The target was the HTH-type transcriptional activator TipA from actinomycetes, possibly a single domain of it: MENKPMRIGQVAERTELSIKTIRHYDDVGLVTPSERSGGGFRLYTESDVERLLVIRRMKPLGFTLDEMKQLLESLSILADDAADPLSRTTATEFISACHTRAEDSCNHLRKQLAYAEELTAVLAAPISAEFPAQLRP

The starting binder was a nanobody (VHH): QVQLVESGGGLVQAGDSLRLSCAASGRFILILSIGWFRQAPGKERERVASIKTFGDKTDYADSVKGRFTISRDNAKRTLYLQMNTLKPEDTAVYYCAARGISGRWYWGQGTQVTVSS

In silico complex, binder last:
Amino acid sequence: MENKPMRIGQVAERTELSIKTIRHYDDVGLVTPSERSGGGFRLYTESDVERLLVIRRMKPLGFTLDEMKQLLESLSILADDAADPLSRTTATEFISACHTRAEDSCNHLRKQLAYAEELTAVLAAPISAEFPAQLRP
Amino acid sequence: QVQLVESGGGLVQAGDSLRLSCAASGRFILILSIGWFRQAPGKERERVASIKTFGDKTDYADSVKGRFTISRDNAKRTLYLQMNTLKPEDTAVYYCAARGISGRWYWGQGTQVTVSS
């Protein structure tokens, strides 16, 4: 195996997540490092990095901690050739629901972006510190 | 749409080492399994090595165990195959392939590895 374990600083660099965020995800049980070193340092695998990359995409879409945990569990079930058919069906249904939620969230984010861009354009217009004294014919 | 592009193939002598790379580009997709396959002239395509993306489980063909090592860097969307102690029977076109959550496989165009005596 060439999957060398990584310390949290390397993981933060590769995922573009803060060390504080990655540590928080361990503390709440969302992504727990696969091992700890003799000195107690968190050691992560490539599978842990993949989980973090999925989470990085889910958080802006408004998924809760529990929903993120369930999605990661569902992906693990679908990857497991030995998983029973009921578990696979449940995982597939949950992933489909997440897809619908993600699409809805993306649509809302696009609308919010459009509103933000309208304001940004207004603020770029020249501004006078004084009001016009009166209308001019 | 995902595009897989292999590189690192070439002509080497028996006993040499070679490292293959597979770069993924295009839309982000959830990949359940990713791996290397090979096809020698006149033979069926066979799995060489694979990784379960969310389980860290690797699998190797018996013919390459101990000589080949599969690895990945998911942040770079890159898969590797380190091939040590190469033999003439390893001569083949090597393909990178990924299986998405639908069960569909996505294939690269392949890279030629030729091992001479």

The site was mostly helical. It included hydrophobic target residues (Val54, Leu75, Leu78, Ala79, Ile95), a polar stretch from Thr45 to Arg51, and a loop bearing Asp80 and Asp81. Numbering runs sequentially along each chain, without an antibody scheme. All structures and outcomes here were predicted by computation, and none was tested experimentally. Each variant was made from the baseline, the best design up to that point.

## Variant 1: Position 103

The Gly103 to Gln variant looked like a better binder than the baseline in the prediction. This CDR3 glycine had made no lasting contact, and the glutamine only grazed target Leu78 and Arg88. Elsewhere, binder Leu32 gained packing against target Leu75 and hydrogen bonds formed to target Ser47 and Glu46, while a framework salt bridge to target Arg14 disappeared. The benefit may therefore have been indirect. Gln103 was carried forward.

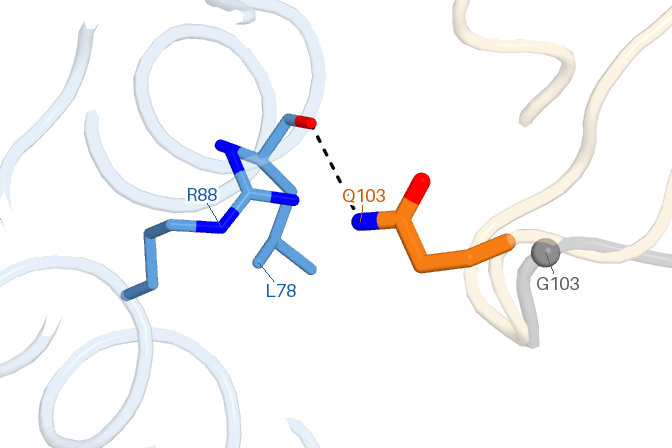
Gly103 to Gln beside target Leu78 and Arg88, with the old residue gray, the new one orange and the target's residues blue. Throughout, dashed lines are the polar contacts of just the one model drawn; a bond that most other predictions lack is treated as absent in the text.

## Variant 2: Position 52

With Lys52 mutated to Glu in CDR2, predicted binding was greatly diminished. The lysine had rested against target Ala79, and the variant could not be placed reliably. A plausible cause was the charge reversal beside target Asp80 and Asp81, with no new positive group to offset it. Lys52 stayed.

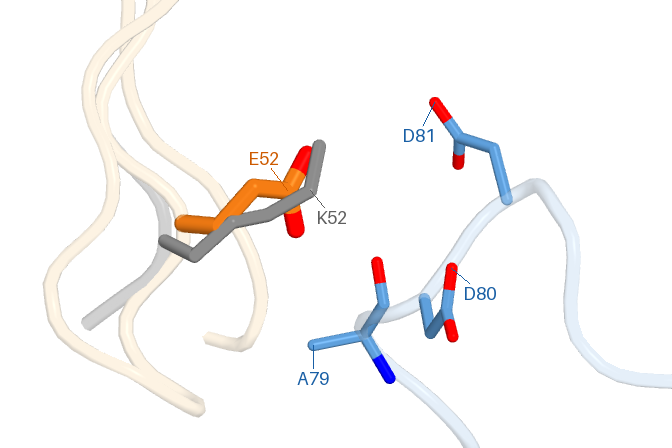
Lys52 to Glu, overlaid on the baseline pose, with target Ala79, Asp80 and Asp81.

## Variant 3: Positions 30, 56, 99 and 101

As for Leu30 to Lys, Asp56 to His, Arg99 to Leu and Ile101 to Phe together, the binder was predicted to bind far worse. No dependable complex emerged. Leu30 had packed against target Leu75, Asp56 had hydrogen-bonded to target Thr45, and Ile101 had made only light contacts. Arg99 had formed a salt bridge with target Asp81 and hydrogen bonds to the nearby backbone, which leucine could not supply. No single mutation could be blamed, and all were dropped.

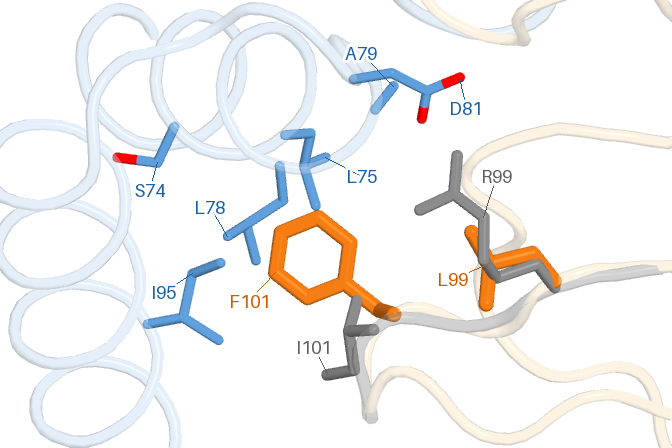
Arg99 to Leu and Ile101 to Phe, overlaid on the baseline pose, with target Leu75, Leu78, Ala79, Asp81 and Ile95.

## Variant 4: Position 29

Against the baseline, the Ile29 to Lys variant was expected to be an equally good binder. Neither side chain at this CDR1 position held a persistent contact, so the added charge presumably faced solvent. Binder Ile101 settled against target Leu75 without evident benefit. Ile29 was retained.

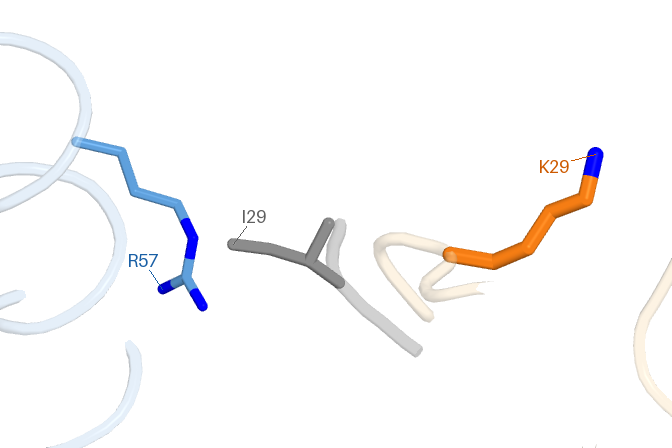
Ile29 to Lys near target Arg57.

## Variant 5: Position 55

The Gly55 to Asp variant was modelled as a better binder than the baseline. The CDR2 glycine had brushed target Ser47 and Arg51, and the aspartate brushed only Ser47. Hydrogen bonds from binder Thr53 and Asn74 were lost, so the contacts did not explain the gain. Asp55 joined the baseline.

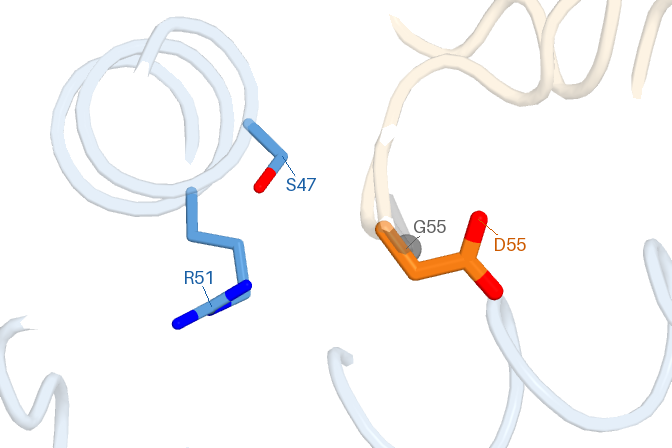
Gly55 to Asp with target Ser47 and Arg51.

## Variant 6: Positions 29, 54 and 101

When Ile29 to Lys, Phe54 to Glu and Ile101 to Leu were combined, computed binding fell steeply. The model found no convincing pose. Ile29 had by now been leaning on target Arg57, and Ile101 had remained peripheral. Phe54, in CDR2, had packed against target Glu50, Arg51, Val54 and Leu75. A carboxylate in that partly hydrophobic pocket, next to another glutamate, was the likeliest culprit, although it was not tested alone. The baseline stood.

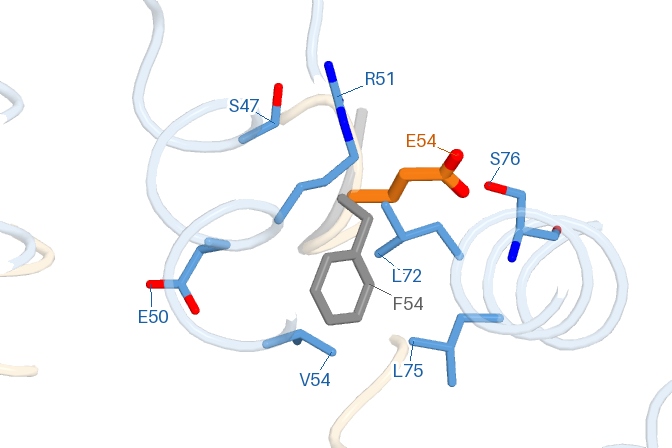
Phe54 to Glu, overlaid on the baseline pose, with target Glu50, Arg51, Val54 and Leu75.

## Variant 7: Positions 28, 33 and 55

With Phe28 to Thr, Ser33 to Lys and Asp55 to Ser, the binder ended up binding better in the model. Position 28 had no stable contact before or after, and position 55 still just reached target Ser47. In CDR1, Lys33 formed a salt bridge with target Asp81, where serine had offered nothing, and binder Lys52 paired with target Asp80. Matching the acidic loop with positive charge probably helped, although the mutations were not separated. All three were kept.

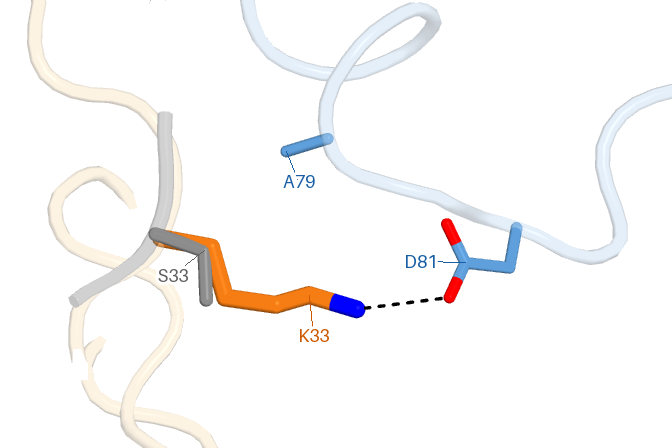
Ser33 to Lys with target Ala79 and Asp81.

## Variant 8: Position 56

Compared with the baseline, the Asp56 to Tyr variant was predicted to be the weaker binder. The CDR2 aspartate had hydrogen-bonded to target Thr45 and to both the side chain and backbone of Ser47. Tyrosine merely lay against Thr45, and packing shifted elsewhere. A compact carboxylate apparently suited these closely spaced hydrogen-bond donors better than a bulky ring. Asp56 remained.

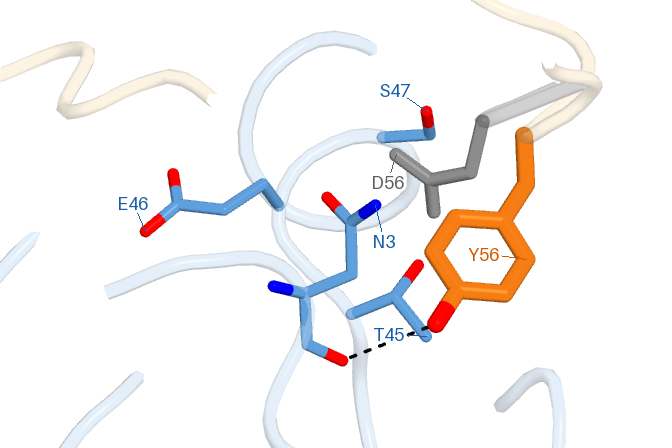
Asp56 to Tyr with target Thr45, Glu46 and Ser47.

## Variant 9: Positions 32, 54 and 55

The variant carrying Leu32 to Val, Phe54 to Lys and Ser55 to Gln looked far worse than the baseline in the prediction. Its position on the target was uncertain. Leu32, in CDR1, had covered target Leu75, Leu78 and Ala79, while Ser55 had contributed little contact. Shortening the leucine and putting a charge in place of Phe54 could each have spoiled the hydrophobic packing. None was adopted.

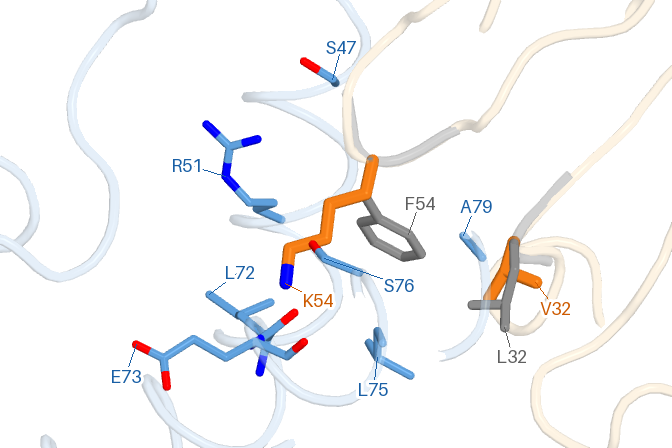
Phe54 to Lys and Leu32 to Val, overlaid on the baseline pose, with target Arg51, Leu75 and Ala79.

## Variant 10: Position 32

On mutation of Leu32 to Met, predicted binding dropped sharply. Methionine still reached target Leu75 and Ala79 but lost Leu78. The penalty was large for so modest a change, suggesting that leucine's branched shape fitted this patch better than a flexible, unbranched chain. Leu32 was kept.

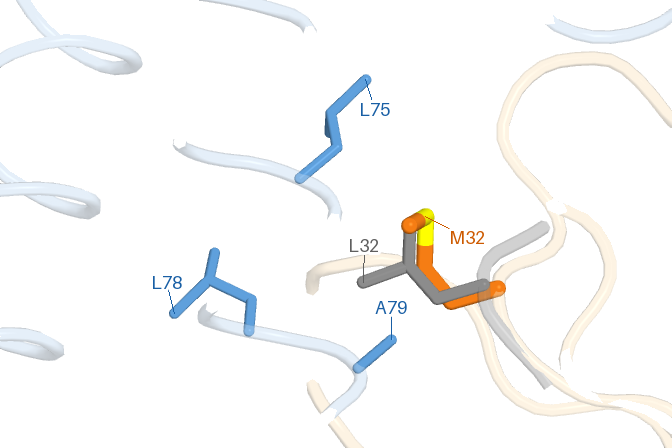
Leu32 to Met with target Leu75, Leu78 and Ala79.

## Variant 11: Position 54

As for Phe54 to Val, the binder was computed to bind much worse. No trustworthy pose remained. Valine preserved hydrophobicity, but it is short and branches next to the backbone, so it probably could not span the pocket from target Glu50 to Leu75. The mutation was discarded.

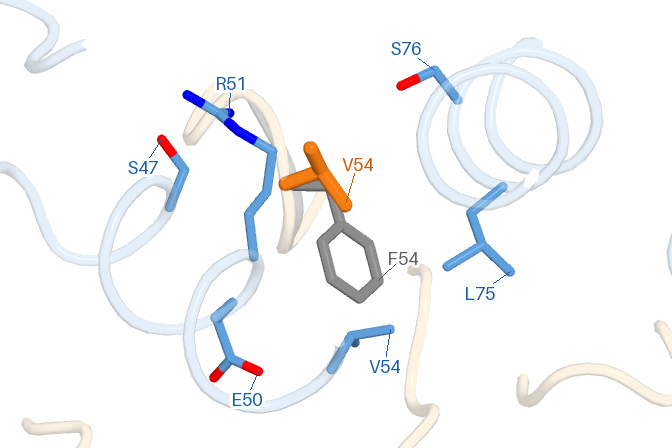
Phe54 to Val, overlaid on the baseline pose, with target Glu50, Arg51, Val54 and Leu75.

## Variant 12: Positions 29, 32 and 56

Relative to the baseline, the variant with Ile29 to Tyr, Leu32 to Tyr and Asp56 to Ser was expected to be much the weaker binder. It did not dock with any certainty. Ile29 had lain against target Leu53 and Arg57. Tyrosine may have crowded the patch that Leu32 filled, and serine was unlikely to reproduce the hydrogen bonds of Asp56. Their shares of the loss were unknown, and the baseline was unchanged.

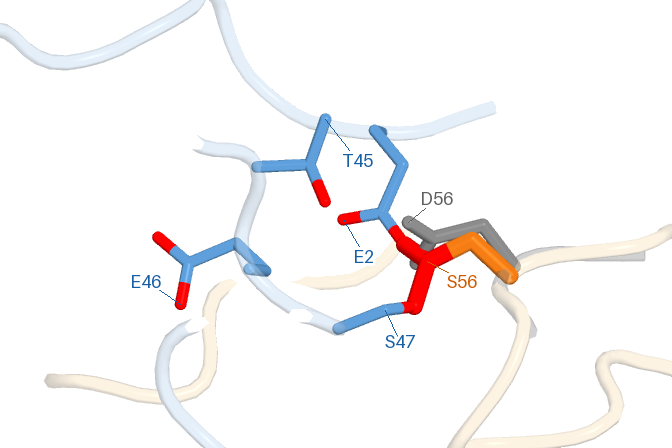
Asp56 to Ser with target Thr45, Glu46 and Ser47.

## Variant 13: Position 29

On this later baseline, the Ile29 to Lys variant looked neither better nor worse in predicted binding. The lysine gave up isoleucine's packing against target Leu53 and Arg57, while small gains appeared elsewhere, including a hydrogen bond from binder Gln103 to target Arg88. As in variant 4, the position seemed to contribute little. Ile29 stayed.

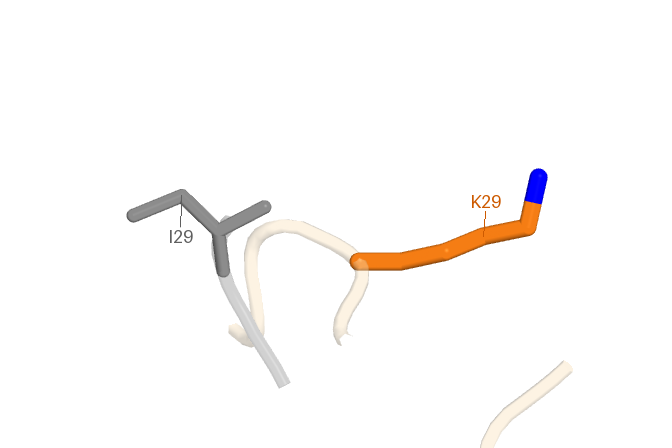
Ile29 to Lys, with the earlier binder overlaid on the new pose and no target residue near enough to draw.

## Variant 14: Position 54

With Phe54 mutated to Leu, modelled binding was preserved. Leucine kept the packing against target Glu50, Arg51 and Leu75, and the backbone hydrogen bond to Arg51. It lost target Val54, and binder Leu30 and Leu32 gave up some packing. Set beside valine, this implied that the pocket needed hydrophobic reach but not necessarily a ring. With nothing gained, Phe54 was retained.

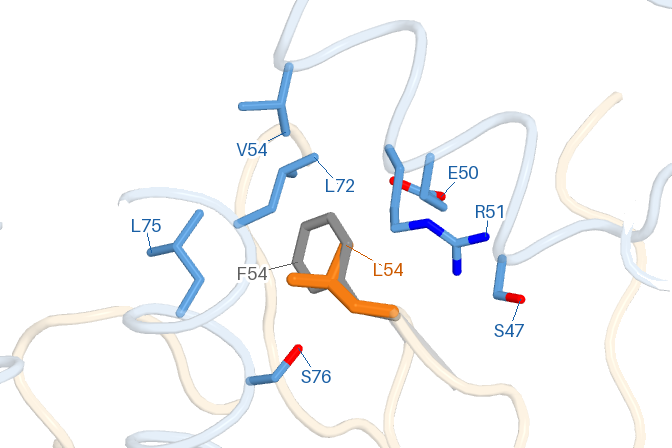
Phe54 to Leu with target Glu50, Arg51, Val54 and Leu75.

## Variant 15: Positions 34, 52, 101 and 104

As for Ile34 to Val, Lys52 to Glu, Ile101 to Leu and Arg104 to Ile, the binder was predicted to bind better. Positions 34 and 104 made no sustained contact before or after. Leu101 packed against target Ile95, which isoleucine had only skimmed, and binder Arg99 regained a hydrogen bond to the backbone of target Ala79.

Glu52 rested on Ala79, exchanging a salt bridge with target Asp80 for an apparently unfavorable pairing of like charges. The same mutation had been very costly in variant 2, but Lys33 was now present and may have compensated. Whether Glu52 helped or was merely tolerated remained unresolved. All four mutations were carried forward.

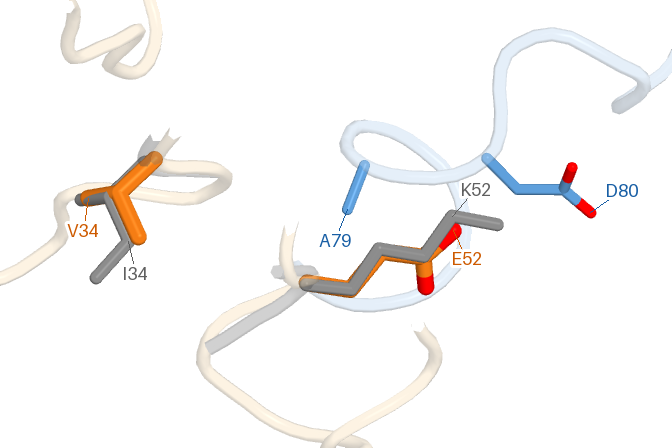
Lys52 to Glu and Ile34 to Val with target Ala79 and Asp80.

## Variant 16: Position 99

Against the baseline, the Arg99 to Ile variant was the weaker binder by prediction. The CDR3 arginine had formed a salt bridge with target Asp81 and a hydrogen bond to the backbone of Ala79, and isoleucine replaced neither. Binder Gln103 also switched its hydrogen bond from the backbone of target Leu78 to Arg88. The acidic loop appeared to favor a long, positively charged donor here. Arg99 remained.

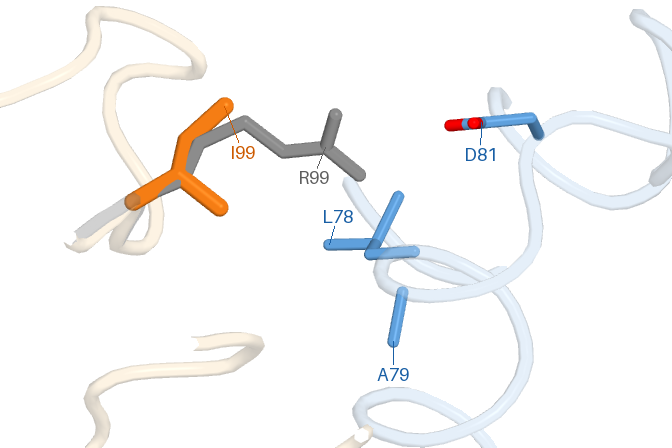
Arg99 to Ile with target Leu78, Ala79 and Asp81.

## Variant 17: Position 54

The Phe54 to Thr variant looked like a far worse binder than the baseline in the model. The nanobody took up a different pose, in which threonine held no steady contact. Shaped like valine but more polar, it presumably could not fill the pocket. Phe54 was kept.

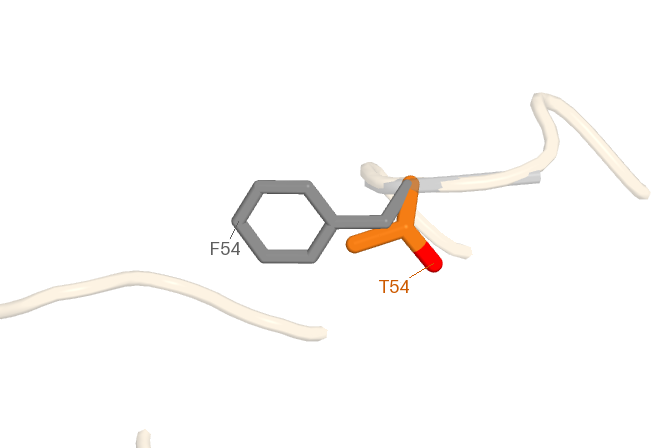
Phe54 to Thr, with the earlier binder overlaid on the new pose and no target residue near enough to draw.

## What the target favored

The best design overall was variant 15: QVQLVESGGGLVQAGDSLRLSCAASGRTILILKVGWFRQAPGKERERVASIETFSDKTDYADSVKGRFTISRDNAKRTLYLQMNTLKPEDTAVYYCAARGLSQIWYWGQGTQVTVSS

It differed from the start at Thr28, Lys33, Val34, Glu52, Ser55, Leu101, Gln103 and Ile104. Its interface was modelled with confidence, and it was predicted to bind far better than the starting nanobody.

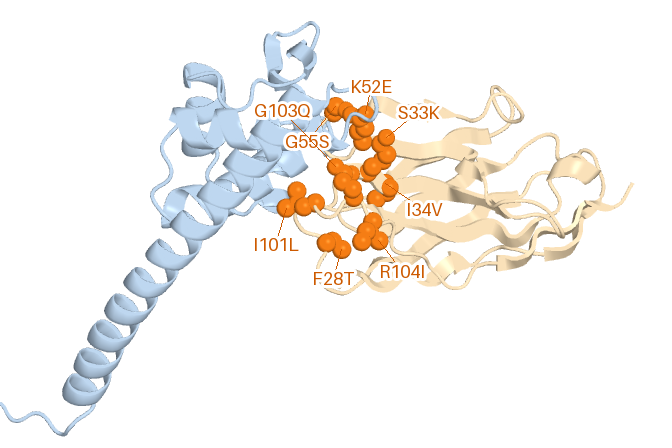
The final complex, with the target pale blue, the binder pale orange and the side chains that differed from the start as orange spheres.

The predictions favored two hydrophobic anchors on the binder: phenylalanine or leucine at position 54, reaching from target Glu50 to Leu75, and leucine at position 32, covering target Leu75, Leu78 and Ala79. On one side, they favored Asp56 hydrogen-bonding to target Thr45 and Ser47. On the other, they favored positive charge at target Asp81, supplied by Arg99 and probably reinforced by Lys33. Binder Leu30, Leu101 and Gln103 added supporting contacts, whereas position 29 tolerated lysine.

The predictions disfavored short side chains at position 54, and probably charged ones too. They also argued against replacing Leu32, even with methionine, against a bulky ring at 56 or a hydrophobic residue at 99, and against an acid at 52 without compensating changes nearby.